Side-chain recognition in an antibody Fv designed against a MoaD/ThiS family protein

The target was a MoaD/ThiS family protein from Chloroflexota, and the binder was an antibody Fv. All structures and binding effects described here were predicted by computation, and none was measured.

Target sequence: MATVYIPTLLRHLTDGIDQIQISGQNIGQVIDGLDSRYPGFKKRLIDGDEIHAEIAVIIDQEVVDRDLLEVVHQDSDVHFVPSVSGGSAKNQESFRVNPLT

Starting design: VH: EVQLQQFGAELVKPGASVKISCKASGYTFTSYYMDWVKQSHGKSLEWIGDIDPSNGNTVYNQKFKGKATLTVDKSSSTAYMELRSLTSEDTAIYYCARDHGLSLDHWGQGTSVTVSS VL: DIVMTQSPSSLSVSAGEKVTMSCKSSQSLVEDLVGKLPLAWYQQKPGQPPKLLISGASKRESGVPDRFTGSGSGTDFTLTISSVQAEDLAVYYCQNSQGPVITFGAGTKLELK

Co-folded model of the target and the binder:
């Protein structure tokens, strides 16, 4: 199962839970599983057929494309974070996953 | 252009059921939630629930659980709402609306359901 | 469920006047990941479905005149019409989408003298 780290701004949808185990082979399936357990998430993360342009997806500390078919491995860590350009440039320079927090 | 087509009126008897439709065009049907909203004459809007057309998952307002059932037919890009055990309190206009996350950006013209005694 | 309270219930004003209407939520509304508040405003003219005017508390939708301004945060939100026109005769609804359950205010009816 992948571990999804819930952004602080969306924890009102999980009653304050900060990480959740979800099964899925790609980001789209992980988001569907998350939304099935905690309704409201998919609407906040997806715009049409892809992740919102202003959200970056981090899998195992690497920024990936906003394509819903991006692969998720067993035991992957998944983060959703704000992005300035809808891409990876800001996240490569200004964002780091902090495992101590 | 995004369009949501609803038929204008349904006249039904108390105790019966009605199934109303909302045909979508001008966008990828499975990419957006479809919401249903009730408006009784001269009254405010009540959200009934939504459905994700990609997987059939639904969320209902507690008030409408057991009253309304939301479904989709992906092949025809059509959303449905069934209302059961109709009473005079179910007399209203029912809208479908496309949900783009935080707001309802396109609305059907509404179907007027009248429950006659 | 979050209760949305609109005030006043109705307004009667002359064309060209400034109108302000209030929408209050029973809980503080929080921004999403992209900085958008889960608060929208709708206009409903007689015999028509609602029309989205404002999303994200303050973003005008395409085709909405500049005289419409949404503002506010937390629990207090405002729709302002800077110079009311005849075509603005409608009921205005606010809507919360913070949780999975959407709720609407009771509406503010705008009438022209």
């Amino acid at each position: 199962m992948a571990t999804v780290y819930i952004p602080t701004l969306l924890r009102h949808l999980t009653d304050g839970i900060d990480q959740i185990q979800i099964s899925g082979q790609n980001i789209g399936q992980v988001i569907d599983g998350l939304d099935s357990r905690y309704p409201g998430f998919k609407k906040r993360l997806i715009d049409g057929d892809e992740i919102h342009a202003e959200i970056a997806v981090i899998i195992d500390q690497e920024v990936v494309d906003r394509d819903l078919l991006e692969v998720v491995h067993q035991d992957s860590d998944v983060h959703f974070v704000p992005s300035v350009s809808g891409g990876s440039a800001k996240n490569q320079e200004s964002f780091r996953v902090n495992p101590l927090t | 252009e995004v369009q949501l087509q609803q038929f204008g009126a349904e006249l039904v008897k108390p105790g019966a059921s009605v199934k109303i439709s909302c045909k979508a065009s001008g966008y990828t049907f499975t990419s957006y939630y479809m919401d249903w909203v009730k408006q009784s004459h001269g009254k405010s809007l009540e959200w009934i629930g939504d459905i994700d057309p990609s997987n059939g998952n639904t969320v209902y307002n507690q008030k409408f659980k057991g009253k309304a059932t939301l479904t989709v037919d992906k092949s025809s890009s059509t959303a449905y709402m069934e209302l059961r055990s109709l009473t005079s309190e179910d007399t209203a206009i029912y809208y479908c609306a496309r949900d783009h996350g935080l707001s309802l950006d396109h609305w059907g013209q509404g179907t007027s359901v009248t429950v006659s005694s | 469920d979050i209760v949305m309270t609109q005030s006043p219930s109705s307004l009667s004003v002359s064309a060209g006047e400034k109108v302000t209407m209030s929408c209050k939520s029973s809980q503080s509304l929080v921004e999403d990941l992209v900085g958008k508040l889960p608060l929208a405003w709708y206009q409903q003219k007689p015999g028509q479905p609602p029309k989205l005017l404002i999303s994200g508390a303050s973003k005008r939708e395409s085709g909405v005149p500049d005289r419409f301004t949404g503002s506010g945060s937390g629990t207090d939100f405002t729709l302002t019409i800077s110079s009311v026109q005849a075509e603005d005769l409608a009921v205005y609804y606010c809507q919360n989408s913070q949780g999975p359950v959407i709720t609407f205010g009771a509406g503010t009816k705008l009438e022209l003298k």

Residues are numbered sequentially along each chain, not by an antibody scheme. The prefixes H: and L: mark the binder's heavy and light chains, and unprefixed residues belong to the target.

In the starting design, H:D50 and H:D99 formed salt bridges with the target's helical K43. H:D52 paired with neighbouring K42, which also hydrogen-bonded to H:S54. H:Y33 lay against both lysines, H:L102 against R44, and H:S31 and H:Y32 against the loop residue G48. In the light chain, L:L33 nestled among P7, L9, L10, I55, F80 and P82, while the CDR-L3 backbone hydrogen-bonded to H12 and R44. Each variant was compared with its parent, the best design up to that point.

Variant 1. H:D35Y/H:D50S replaced an aspartate in CDR-H1 that only grazed K43 and another in CDR-H2 that formed a salt bridge with it. The variant ranked worse, and the parent was kept. H:Y35 hydrogen-bonded to K43, but H:S50 made no lasting contact, and H:D99 also lost its bridge. A neutral hydrogen bond was probably a poor replacement for the carboxylates around this lysine, although the two substitutions were not separated.

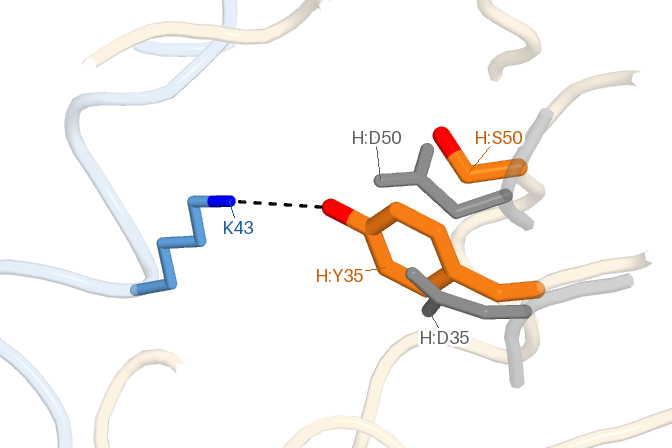
H:D35Y/H:D50S beside target K43, with old side chains in gray, new ones in orange and the target residue in blue. The close-ups each come from a single predicted structure, whose polar contacts are dashed; a bond that most other predictions lack is treated as absent in the text.

Variant 2. H:T28N/H:S31T altered CDR-H1, where H:T28 had no regular target partner and H:S31 rested against G48. Predicted affinity was essentially unchanged, so the parent remained. H:N28 stayed unengaged, while H:T31 touched both G48 and D49. The added contact with this loop apparently contributed little.

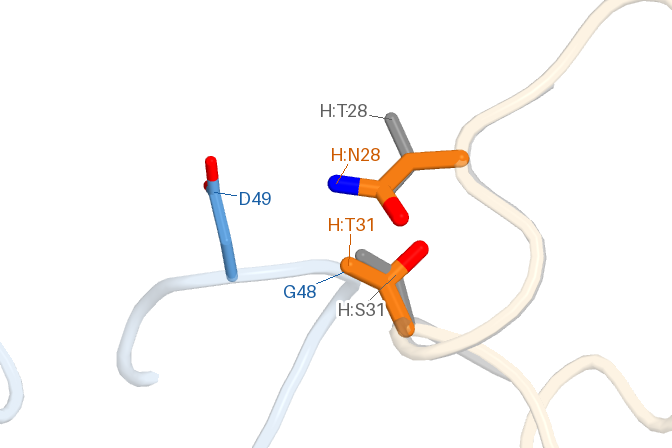
H:T28N/H:S31T with target G48 and D49.

Variant 3. H:G101K placed a long, cationic side chain in CDR-H3, where glycine had only brushed K43. Predicted binding was stronger, and this variant became the parent. H:K101 lay against D47 and formed a salt bridge with it. Nearby, K43 gained a bridge from H:D35 and packing from H:L102. The benefit plausibly came from giving D47 a polar partner that glycine could not supply, perhaps helped by the closer fit around K43.

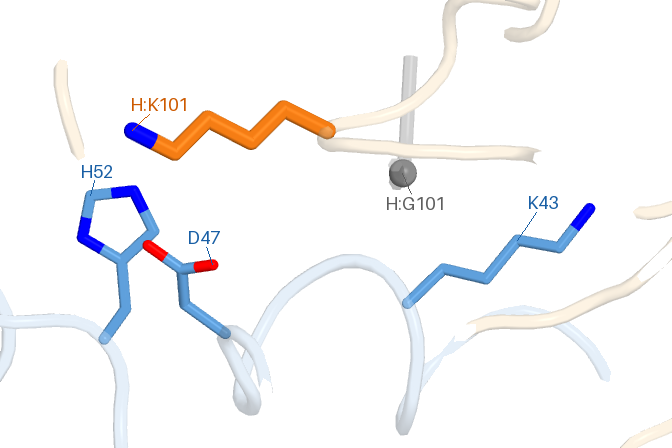
H:G101K with target K43, D47 and H52.

Variant 4. H:D99E lengthened the CDR-H3 acid that packed against K43 and paired with its charge. The ranking hardly moved, and the substitution was not adopted. Glutamate preserved both interactions, but the bridge from H:D35 to K43 disappeared, as did the packing of H:Y33 against K42 and H:V59 against P39. The site seemed to accommodate either acid.

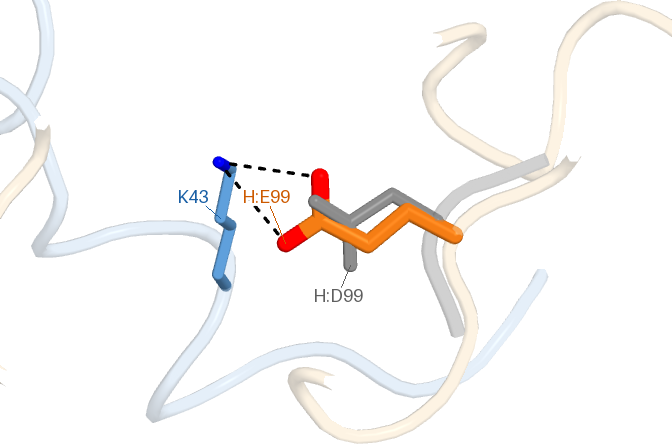
H:D99E with target K43.

Variant 5. H:S54Y/H:L102W introduced aromatic rings at a CDR-H2 serine that hydrogen-bonded to K42 and a CDR-H3 leucine that lay against K43 and R44. Predicted affinity decreased sharply, and the parent stood. H:Y54 merely skimmed D32 and K42, H:W102 retained only R44, and H:D35 lost its bridge to K43. New contacts elsewhere, with S36 and H52, did not compensate. Extra bulk may have disturbed the fit around the lysines, but either substitution could have been responsible.

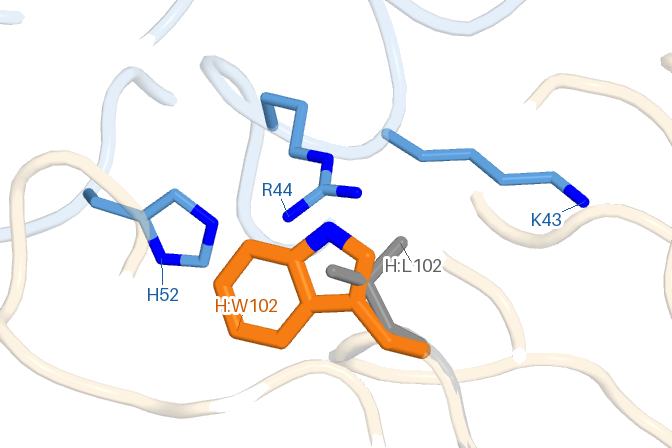
H:L102W with target K43, R44 and H52.

Variant 6. H:H100R/L:V34T changed a CDR-H3 histidine that hydrogen-bonded to D47 in the parent and a CDR-L1 valine that touched H52 and E54. The variant ranked better, and both substitutions were carried forward. H:R100 formed a salt bridge with D47, L:T34 contacted H52, E54 and I55, and H:K101 now reached H52. Charge pairing with D47 was a plausible source of the gain, though this comparison could not divide the credit.

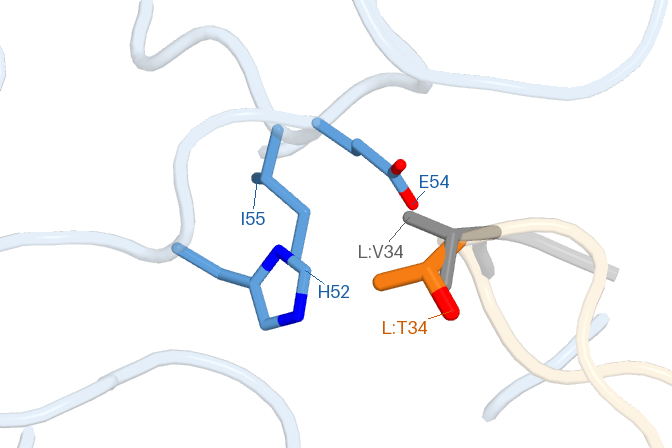
L:V34T with target H52, E54 and I55.

Variant 7. H:N57R replaced a CDR-H2 asparagine that hydrogen-bonded to S36. Predicted binding stayed about the same, and the parent was retained. Arginine lay against S36 without the hydrogen bond. It formed no salt bridge with the target's nearby D32 or D35, which may explain why the added charge brought no advantage.

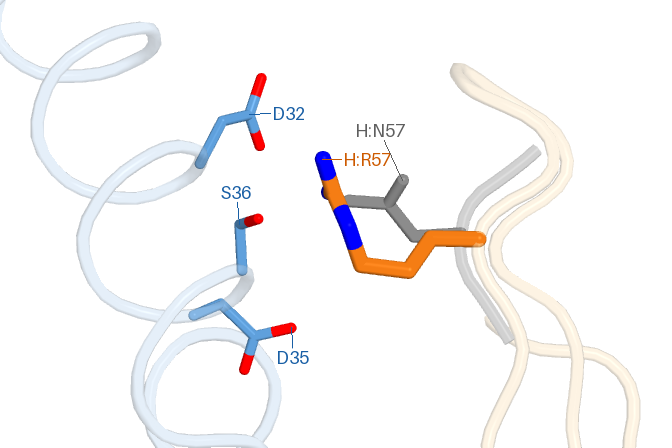
H:N57R with target D32, D35 and S36.

Variant 8. L:V30I enlarged a CDR-L1 valine that had no persistent contact with the target. The variant ranked level with the parent and was set aside. Isoleucine reached H12, but this small addition to the interface was apparently too little to matter.

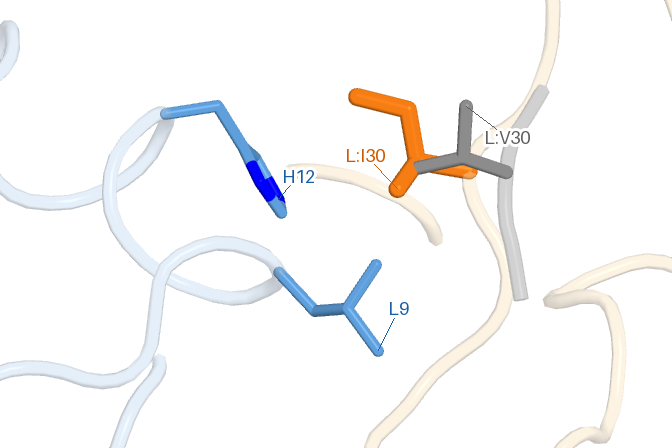
L:V30I with target L9 and H12.

Variant 9. H:Y33W/H:D35W put two tryptophans into CDR-H1. H:Y33 had hydrogen-bonded to the target's D35 and lain against K42 and K43, while H:D35 had paired with K43. Predicted binding was weaker, so neither was kept. H:W33 touched both lysines and I46 but lacked the hydrogen bond, and H:W35 found no stable partner. H:D99 also lost its hold on K43, and H:S54 its bond to K42. Added aromatic surface seemed unable to replace this polar network.

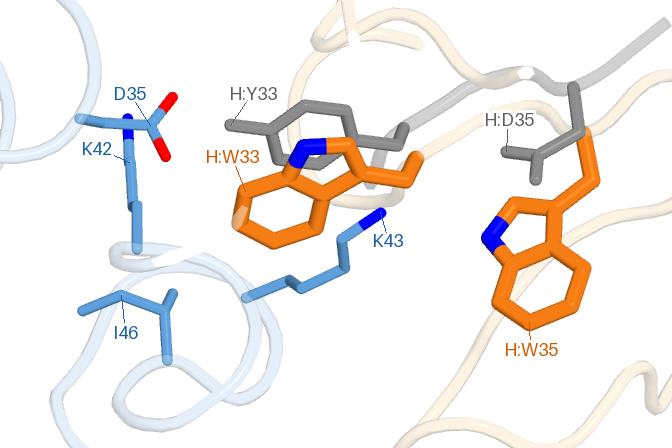
H:Y33W/H:D35W with target D35, K42, K43 and I46.

Variant 10. H:D99E was tried again, now in the parent carrying H:R100 and L:T34, where the aspartate still packed and paired with K43. There was no appreciable change in predicted affinity, and the parent stayed. As in variant 4, glutamate held K43 while H:Y33, H:D35 and H:V59 lost contacts. Keeping the charge at this position seemed to be enough.

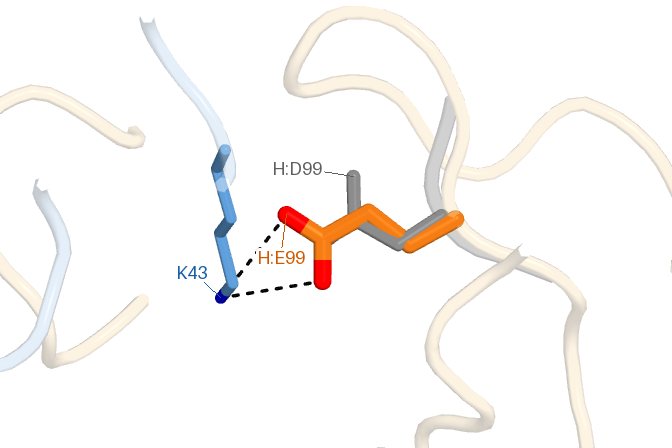
H:D99E beside target K43.

Variant 11. H:Y33W alone exchanged the tyrosine that hydrogen-bonded to the target's D35 and leaned on K42 and K43. Predicted affinity decreased, and tyrosine was retained. Tryptophan still covered both lysines, but the hydrogen bond was gone and H:D99 no longer packed against K43. The tyrosine's hydroxyl, its smaller ring or both probably suited the site, and this substitution could have accounted for at least part of the loss in variant 9.

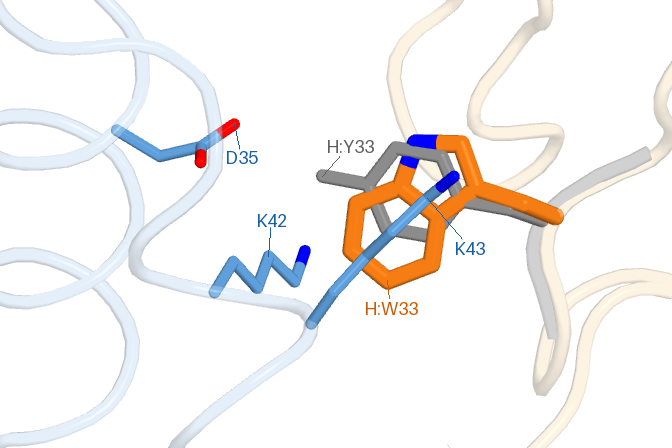
H:Y33W with target D35, K42 and K43.

Variant 12. H:D52T neutralized a CDR-H2 aspartate that formed a salt bridge with K42 but also sat near the like charge of the target's D32. The variant ranked far worse and was dropped. Threonine hydrogen-bonded to the target's D35 instead of pairing with K42. H:D35 also lost its bridge to K43, and H:K101 its packing against D47. The attraction to K42 probably outweighed any repulsion from D32.

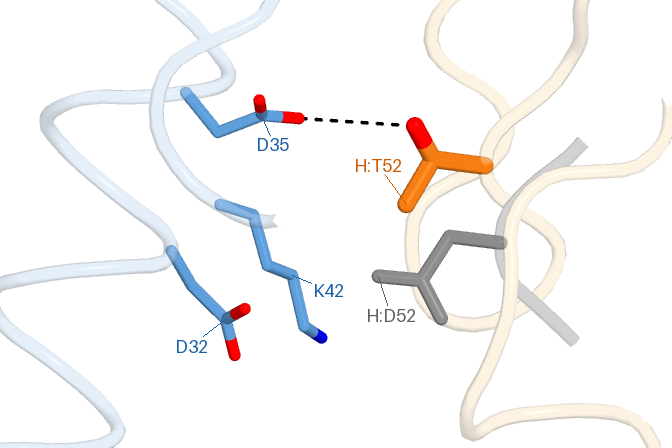
H:D52T with target D32, D35 and K42.

Variant 13. H:K101Q removed the charge from the CDR-H3 lysine that paired with D47 and lay against both D47 and H52. Predicted binding was comparable to the parent's, and lysine stayed. Glutamine kept the packing and hydrogen-bonded to both residues. This suggested that the position needed a polar side chain long enough to reach the loop, with or without a positive charge.

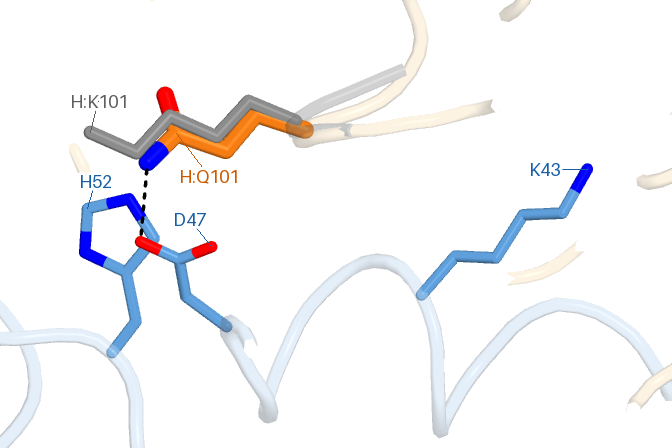
H:K101Q with target K43, D47 and H52.

Variant 14. H:D99E/L:T34V lengthened the acid paired with K43 and restored the original valine where threonine touched H52, E54 and I55. The variant ranked about the same, leaving the parent in place. Both new residues kept their predecessors' contacts, although H:Y33 drew away from K42 and H:D35 lost its bridge. Since H:D99E alone had been neutral, the threonine hydroxyl appeared dispensable, pointing indirectly to H:H100R as the useful part of variant 6.

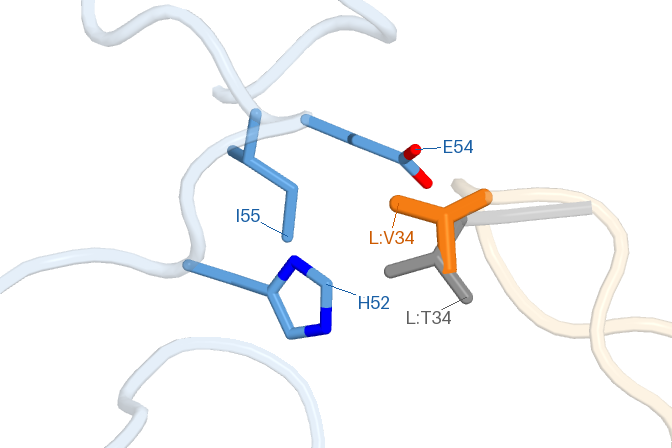
L:T34V with target H52, E54 and I55.

Variant 15. H:S31V/L:D32I made two polar positions hydrophobic. The CDR-H1 serine had touched G48 and hydrogen-bonded to D49, and the CDR-L1 aspartate had scarcely reached L9. Predicted affinity held roughly steady, and the pair was not adopted. H:V31 lay against G48 and D49 without the hydrogen bond, while L:I32 only grazed L9 and R44. Both positions seemed tolerant, unless opposing effects had cancelled.

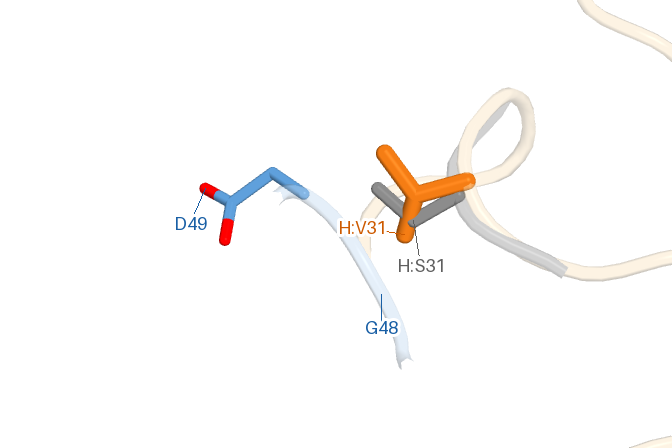
H:S31V with target G48 and D49.

Variant 16. H:S31A/H:D52G trimmed the serine that contacted G48 and D49 and removed the acidic side chain paired with K42. The result was weaker predicted binding, and the parent was kept. H:A31 touched only G48, and H:G52 had no regular partner. H:N55 and H:N57 gained hydrogen bonds to the target's D32 and D35, respectively, while the light chain lost packing against L9, L10 and P39. Loss of the K42 bridge was a likely contributor, as in variant 12, though the contacts did not clearly explain the smaller penalty here.

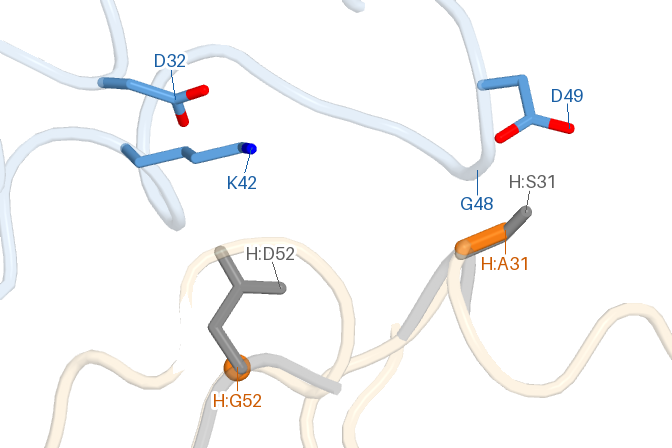
H:S31A/H:D52G with target D32, K42, G48 and D49.

Variant 17. H:D35S/L:P100Y replaced a CDR-H1 acid paired with K43 and a CDR-L3 proline resting against P39. This combination ranked worse and was not carried forward. H:S35 made no lasting contact, L:Y100 still touched P39, and L:L33 drew away from L10. Less negative charge near K43 or a change in CDR-L3 shape could have been the cause. The missing bridge alone was a doubtful explanation, since the H:D99E variants had lost it without penalty.

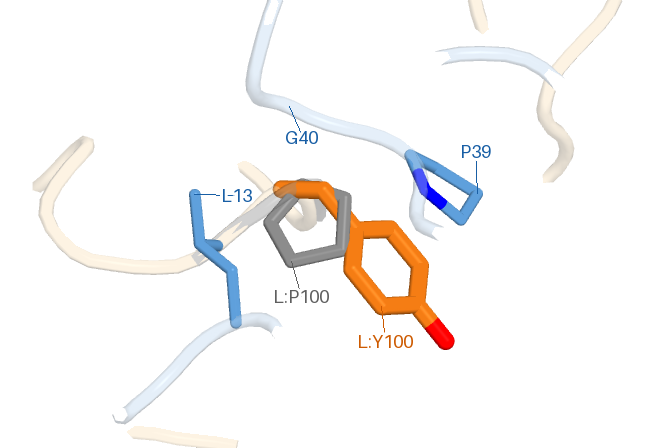
L:P100Y with target L13, P39 and G40.

The best design overall was variant 6, which carried H:H100R/H:G101K/L:V34T. It ranked better than the starting design, and its interface was predicted with confidence.

Final design: VH: EVQLQQFGAELVKPGASVKISCKASGYTFTSYYMDWVKQSHGKSLEWIGDIDPSNGNTVYNQKFKGKATLTVDKSSSTAYMELRSLTSEDTAIYYCARDRKLSLDHWGQGTSVTVSS VL: DIVMTQSPSSLSVSAGEKVTMSCKSSQSLVEDLTGKLPLAWYQQKPGQPPKLLISGASKRESGVPDRFTGSGSGTDFTLTISSVQAEDLAVYYCQNSQGPVITFGAGTKLELK

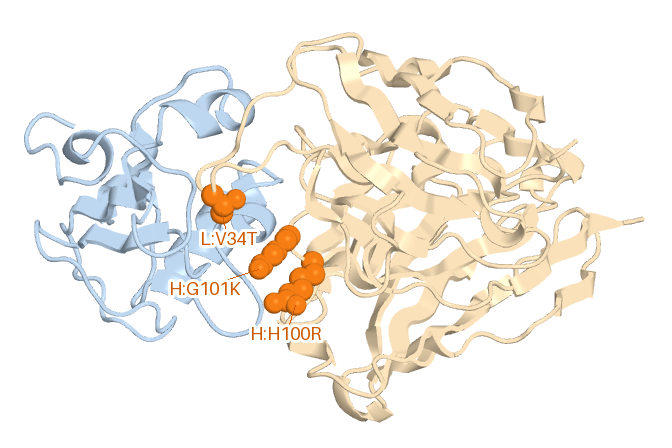
The final complex, with the target in pale blue, the binder in pale orange and side chains that differ from the start as orange spheres.

The predictions favored a binder that met the target's K42 and K43 with acids and its D47 with long polar side chains. That meant aspartate at H:52 for K42, and carboxylates at H:35, H:50 and H:99 around K43. Either acid served at H:99, while H:35 and H:50 were changed only in combinations. Tyrosine was preferred to tryptophan at H:33, and D47 was best served by arginine at H:100 with lysine or glutamine at H:101. L:L33 covered a hydrophobic patch and the CDR-L3 backbone held R44, though neither was probed directly. Valine or threonine sufficed at L:34, and the extra packing tried at H:31, H:57 and L:30 brought no clear gain. The changes to avoid, by these predictions, were removing the acids that faced the lysine pair, especially H:D52, and crowding that site with larger aromatic rings.